Target, a WbqC-like protein from Capnocytophaga (possibly one domain of it): MVEQVLLHPTYFPSIAQFHLMLNKPCVLEVSDNYQKQTLRNRTYIYGANGKQSLNLPIKHVGGDTGRQLFKDVKVENNFLWQRLHWKSLETAYRTSPYFEYYEDDLVRIFEKQYTYLLDVNIDTIETVLACLLVHINFDKTKTYEAEPQGVKDYRFLSSAKKKYPVTIPSYHQIFSDKYGFIPNLSILDLLFHEGPNTQEFLTKVKV
Starting binder, a nanobody (VHH) of 113 residues: QVQLQESGGGLVQAGGSLRLSCAASGNIGGINQMGWYRQAPGKEREFVAAITKDGVTDYADSVKGRFTISRDNAKNTVYLQMNSLKPEDTAVYYCASIDDGYWGQGTQVTVSS

Residues were numbered sequentially along each chain as shown. The site on the target combined three surfaces: a strand running from K51 to N55, a helical stretch including W81, R83, L84, H85, K87, S88 and T91, and loops contributing N49, G50, P57, F79 and L80. It therefore offered greasy patches (F79, L80, W81, L84), positive charge (R83, K87) and polar strand residues. The nanobody met it with all three CDRs and a few framework residues. Every structure and every effect on binding described here was computed by a prediction model; none was measured in a laboratory.

The first step was Y102K, in the binder's CDR3. It was superior by the score, by a wide margin, and became the current lead. Y102 had packed against the target's H60, while K102 only grazed F79, and the neighboring D100 lost its backbone hydrogen bond to H60. The listed contacts shrank, so they do not explain the predicted gain.

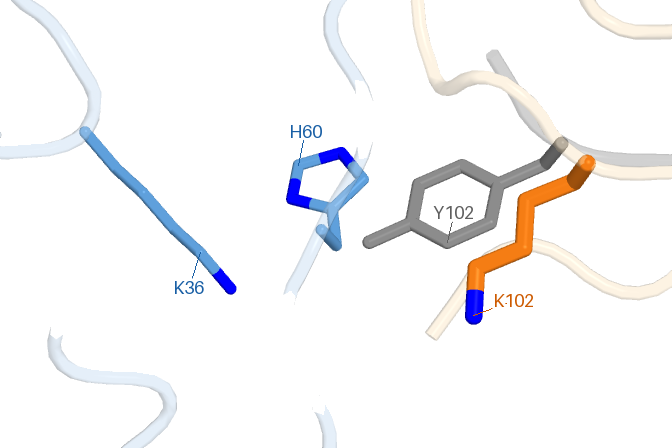
Close-up of Y102K, with the old side chain in gray, the new one in orange and target residues K36 and H60 in blue. Here and below, any dashes link polar atoms that lie close in one sampled model; the text counts only contacts that most of the models share.

The second step joined D58A in CDR2 + D99Y in CDR3. Computed binding went down sharply, and the current lead stayed. In the lead, binder D58 formed a salt bridge with target R83 and packed on K87, while D99 packed on N55. The model gave no trustworthy placement for the double variant, so new contacts cannot be read. Alanine cannot carry the charge that paired with R83, a likely part of the problem, but the pair was not separated.

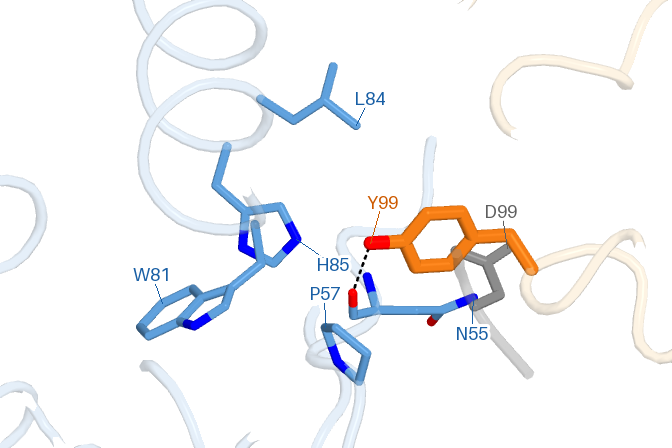
Close-up of D99Y, with target residues N55, P57, W81, L84 and H85.

Next came V56R, in CDR2. It was computed to be strongly unfavorable and was not kept. V56 had packed on the target's K87, S88 and T91; with arginine, no reliable pose emerged. A plausible reason is charge: R56 would bring a second positive group close to K87.

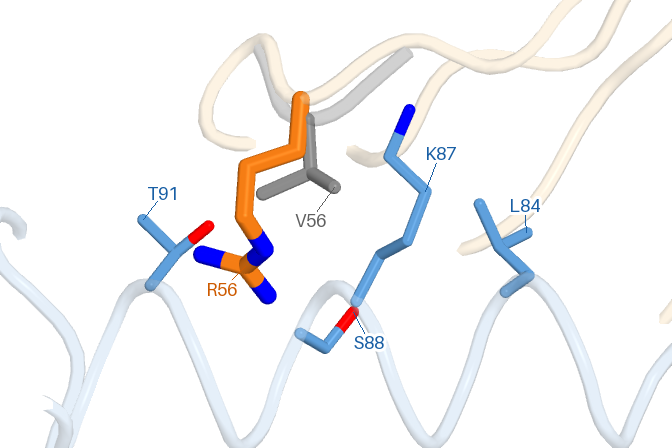
Close-up of V56R, laid onto the earlier design's pose, with target residues L84, K87, S88 and T91.

The fourth step paired A50T + D54L, both in CDR2. The modelled interface deteriorated badly, and the lead was unchanged. Binder A50 had packed on target L84. D54 had used its side chain to hydrogen-bond with N49 and the backbone of A48 and N49, and had also packed on Q52. Leucine cannot make such side-chain hydrogen bonds, which may have contributed, though the model's uncertain placement and the joint change leave the blame unassigned.

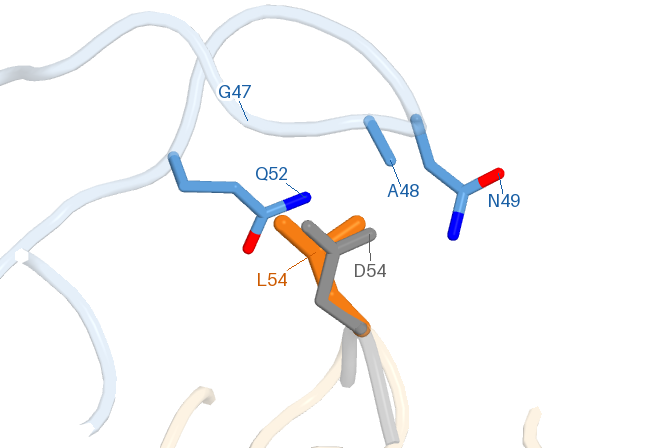
Close-up of D54L, laid onto the earlier design's pose, with target residues G47, A48, N49 and Q52.

D54N + Y59D followed, again in CDR2. The pair was superior by the score, by a clear margin, and became the current lead. N54 kept the packing on target Q52 and made a backbone hydrogen bond to N49, in place of the aspartate's side-chain bonds. D59 kept the backbone hydrogen bond that Y59 had made to R83. Nearby, binder F47 now packed on R83, while D58 lost its packing on K87. An added negative charge near R83 may have helped, but the two substitutions were not tested apart.

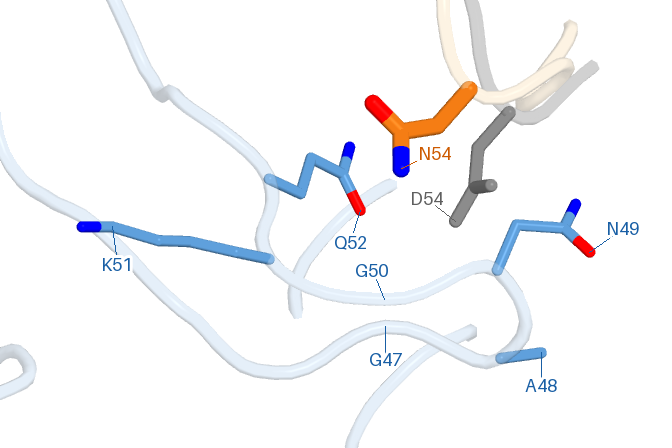
Close-up of D54N, with target residues G47, A48, N49, G50, K51 and Q52.

The sixth step was N54S. Computed binding went down by a large margin, so N54 stayed. S54 retained the backbone hydrogen bond to target N49 but packed on N49 instead of Q52. Elsewhere, binder D58 regained K87, by packing and a salt bridge, while F47 lost R83. Serine's shorter side chain probably reached less of the strand, though that seems a modest cause for so large a drop.

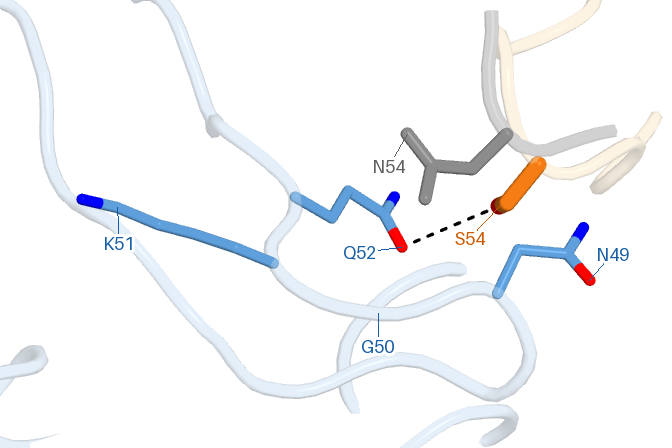
Close-up of N54S, with target residues N49, G50, K51 and Q52.

T57W in CDR2 + K102F in CDR3 came next. Together they were inferior by the score, and far so; neither was carried forward. W57 made a backbone hydrogen bond to target K87, where T57 had made only slight contact. F102 packed on H60, and D99 gained a hydrogen bond to N55, but V56 lost its packing on T91. Added contacts did not bring a better prediction, and the contacts do not say which substitution did the harm.

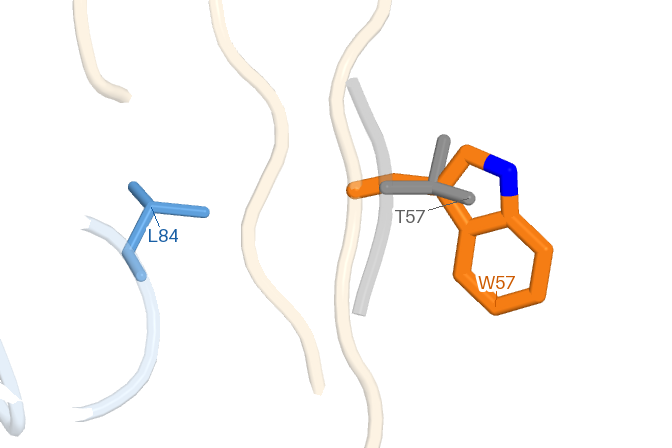
Close-up of T57W, with target residue L84.

The eighth step, K102Y, put the original tyrosine back into the improved background. It was computed to be strongly unfavorable, and K102 remained. Y102 again packed on target H60, and D100 recovered its backbone hydrogen bond there. Binder Y37 switched its side-chain hydrogen bond from the backbone of L80 to that of F79, and F47 lost R83. This single change supported lysine over tyrosine at 102, even though the aromatic ring made the fuller contact.

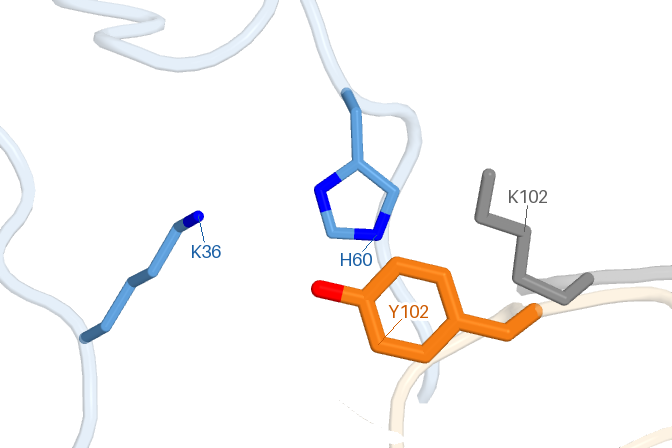
Close-up of K102Y, with target residues K36 and H60.

D59W in CDR2 + I98N in CDR3 was the next pair. The modelled interface deteriorated severely, and the lead held. D59 had made a backbone hydrogen bond to target R83, and I98 had packed on P57 and F79. No dependable pose was found for the variant. Polar asparagine is a poor match for the greasy surface beneath position 98, which may be part of the reason; the effect of D59W remains unknown.

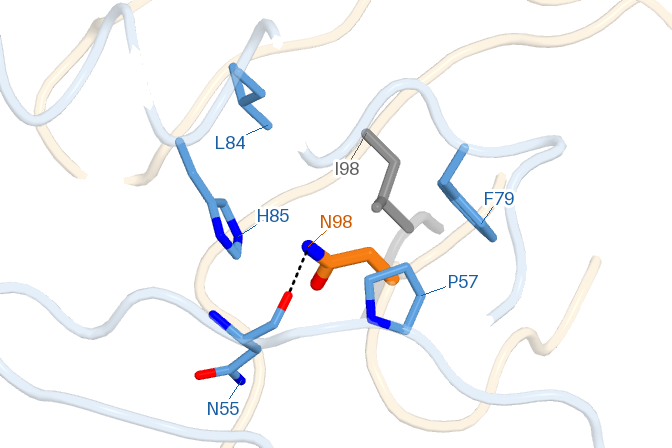
Close-up of I98N, with target residues N55, P57, F79, L84 and H85.

The tenth step was N32S, in CDR1. It was inferior by the score, by a clear though not extreme margin, and was dropped. N32's side chain had hydrogen-bonded to the backbone of target S53; S32 only brushed that residue. The shorter serine probably fell short of the strand. New contacts from binder N54 to N49 and D99 to N55 did not make up for it in the prediction.

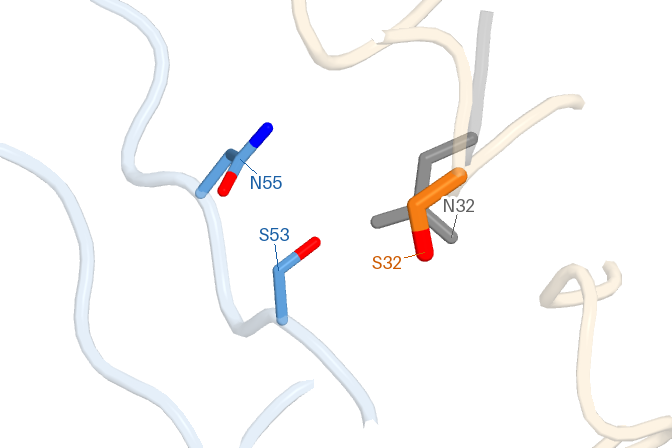
Close-up of N32S, with target residues S53 and N55.

Also in CDR1, Q33M was tried next. Computed binding went down steeply, and Q33 was retained. Glutamine had hydrogen-bonded through its side chain to the backbone of target N55 and to H85, besides packing on L84. M33 still packed on L84 and H85 but had no hydrogen bond to offer. Losing that polar pairing is the likeliest reading, although binder T52 also lost L84 and I98 lost P57.

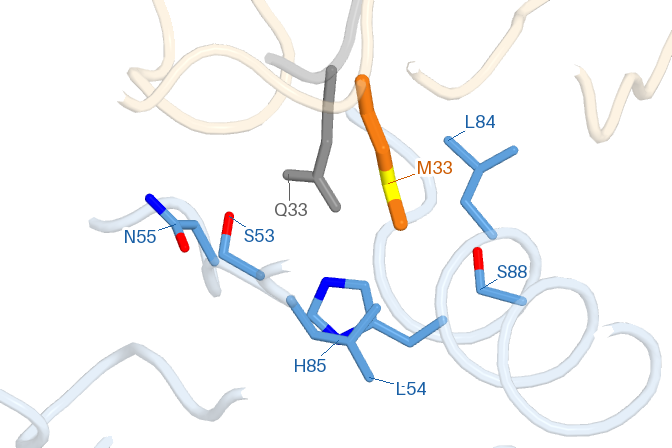
Close-up of Q33M, with target residues S53, L54, N55, L84, H85 and S88.

T52I, in CDR2, was the twelfth step. It was computed to be highly unfavorable, leaving the lead as it was. Both T52 and I52 packed on target L84, and binder N54 even gained a hydrogen bond to Q52. The contacts therefore do not account for the result; extra greasy bulk at 52 simply was not rewarded.

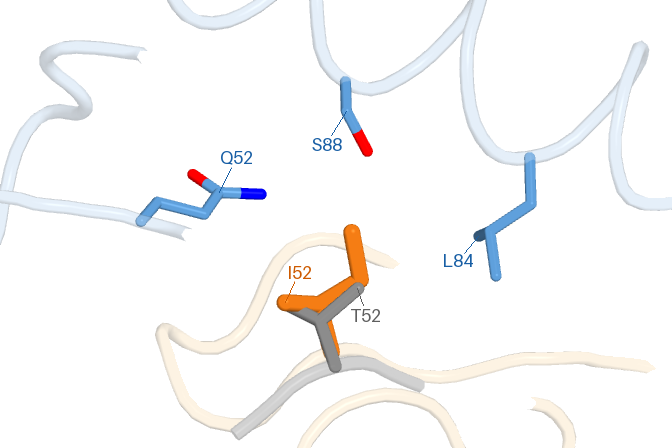
Close-up of T52I, with target residues Q52, L84 and S88.

In CDR3, D99N came next. The score placed it far below the current lead, which stayed. N99 packed on target N55 just as D99 had, and several hydrogen bonds appeared elsewhere: binder N32 to N55, Y37 to the backbone of F79 (in exchange for L80), and D100's backbone to H60. Since size barely changed, the lost negative charge is a candidate cause, but no listed contact demonstrates it.

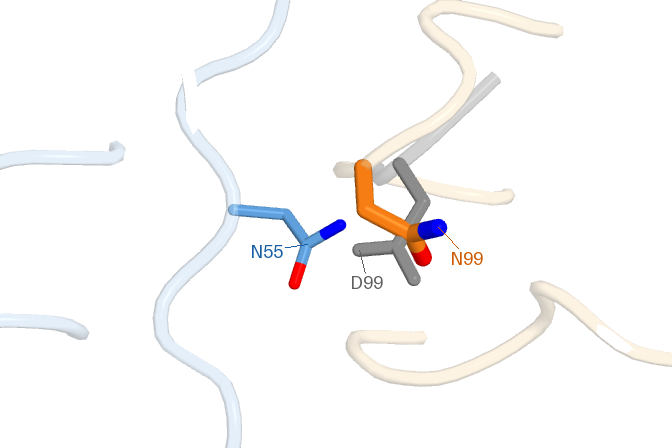
Close-up of D99N, with target residue N55.

The fourteenth step combined A50T + T52S in CDR2. Computed binding dropped heavily, and both original residues were kept. A50 and T52 had each packed on target L84, and the variant's pose was too uncertain to show what replaced that. Both changes altered side-chain size beside L84, which may have upset the fit, but their effects cannot be divided.

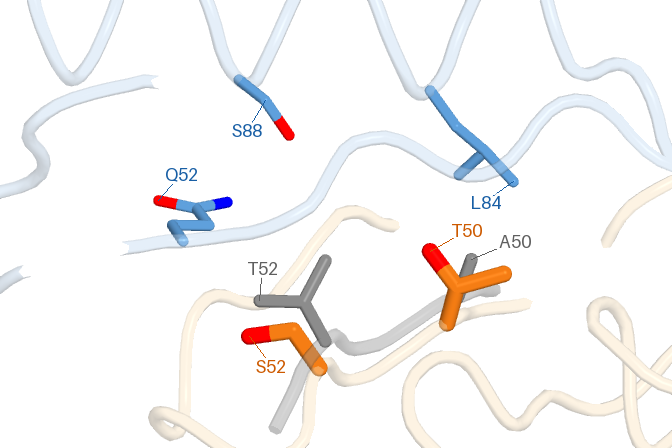
Close-up of A50T + T52S, with target residues Q52, L84 and S88.

A96D, in CDR3, was tried next. The modelled interface deteriorated greatly, and A96 stayed. Alanine had packed on target F79, whereas the aspartate variant yielded no credible pose. Placing a charged group against a greasy aromatic ring is the probable fault.

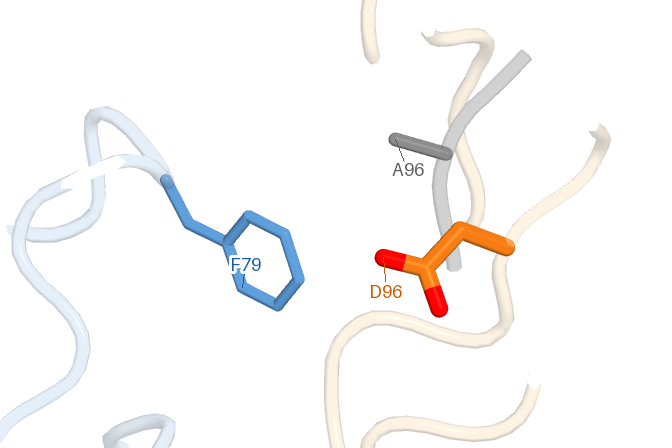
Close-up of A96D, with target residue F79.

The sixteenth step was I98Y, in CDR3. The modelled interface improved by a wide margin, making this the current lead. I98 had packed on target P57 and F79; Y98 kept F79, gave up P57 and added W81 and L84. Binder D99 also gained a hydrogen bond to N55, while Y37 lost its packing on F79. The larger aromatic side chain probably covered more of the greasy patch.

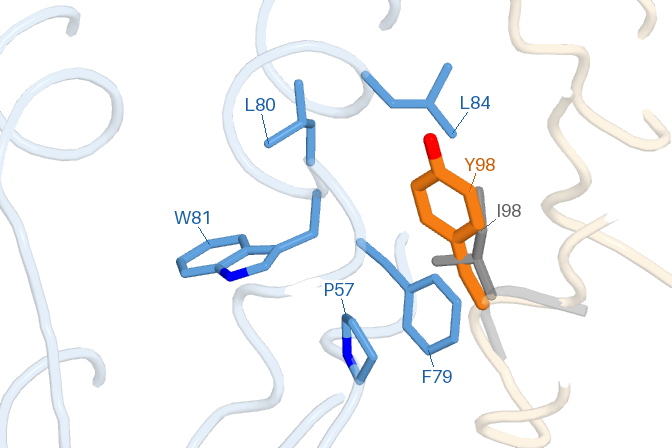
Close-up of I98Y, with target residues P57, F79, L80, W81 and L84.

N54V in CDR2 + Y98V in CDR3 followed. The pair was inferior by the score, by a wide margin, and the lead was unchanged. V54 kept the backbone hydrogen bond to target N49 and the packing on Q52, but lost the side-chain hydrogen bond that N54 had made to the backbone of G50. V98 packed on P57 and F79, no longer reaching W81 or L84. Valine is smaller than tyrosine and cannot hydrogen-bond through its side chain as asparagine can, so both changes may have cost something.

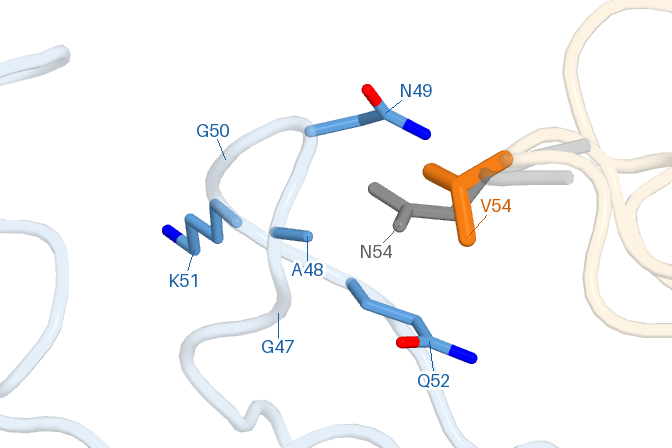
Close-up of N54V, with target residues G47, A48, N49, G50, K51 and Q52.

The best design overall was therefore the I98Y lead, which carried Y102K, D54N, Y59D and I98Y relative to the start and was predicted to be far superior to it.

Final binder: QVQLQESGGGLVQAGGSLRLSCAASGNIGGINQMGWYRQAPGKEREFVAAITKNGVTDDADSVKGRFTISRDNAKNTVYLQMNSLKPEDTAVYYCASYDDGKWGQGTQVTVSS

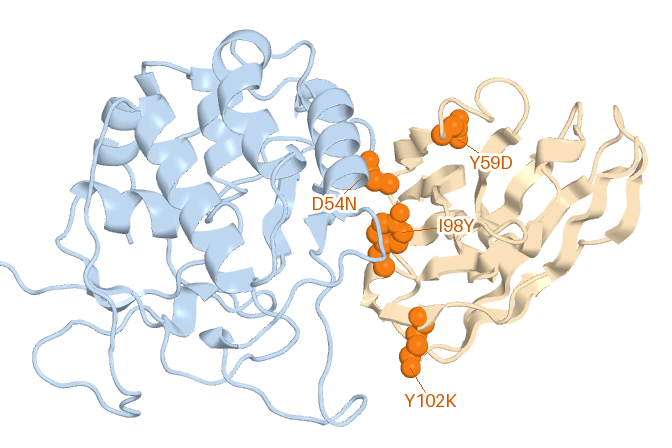
The whole final complex, with the target in pale blue, the binder in pale orange and the side chains that differ from the start as orange spheres.

What does this target want from a binder? The predictions favor a large aromatic at 98, where tyrosine covered F79, W81 and L84; isoleucine scored lower, and the variants with valine or asparagine there also fared poorly, though each carried a second change. Beside it, a small, uncharged residue at 96 suits F79.

Against the strand, they favor polar side chains able to hydrogen-bond: Q33 for N55 and H85, N32 for S53, and N54 for the N49 to Q52 stretch. Methionine at 33 and serine at 32 or 54 each scored worse alone. Aspartate is favored at 99, where even asparagine was costly.

Near R83 and K87, negative charge looks useful and added positive charge risky. V56R failed alone, while the cases for D58 and D59 rest on paired changes. Facing L84, the predictions favor keeping A50 and T52: isoleucine at 52 failed alone, and the threonine at 50 was tried only in company. At 102, lysine is favored over tyrosine, for reasons the contacts do not reveal.

The broader lesson is to match greasy with greasy and charge with opposite charge, and not to judge a substitution by its number of contacts alone.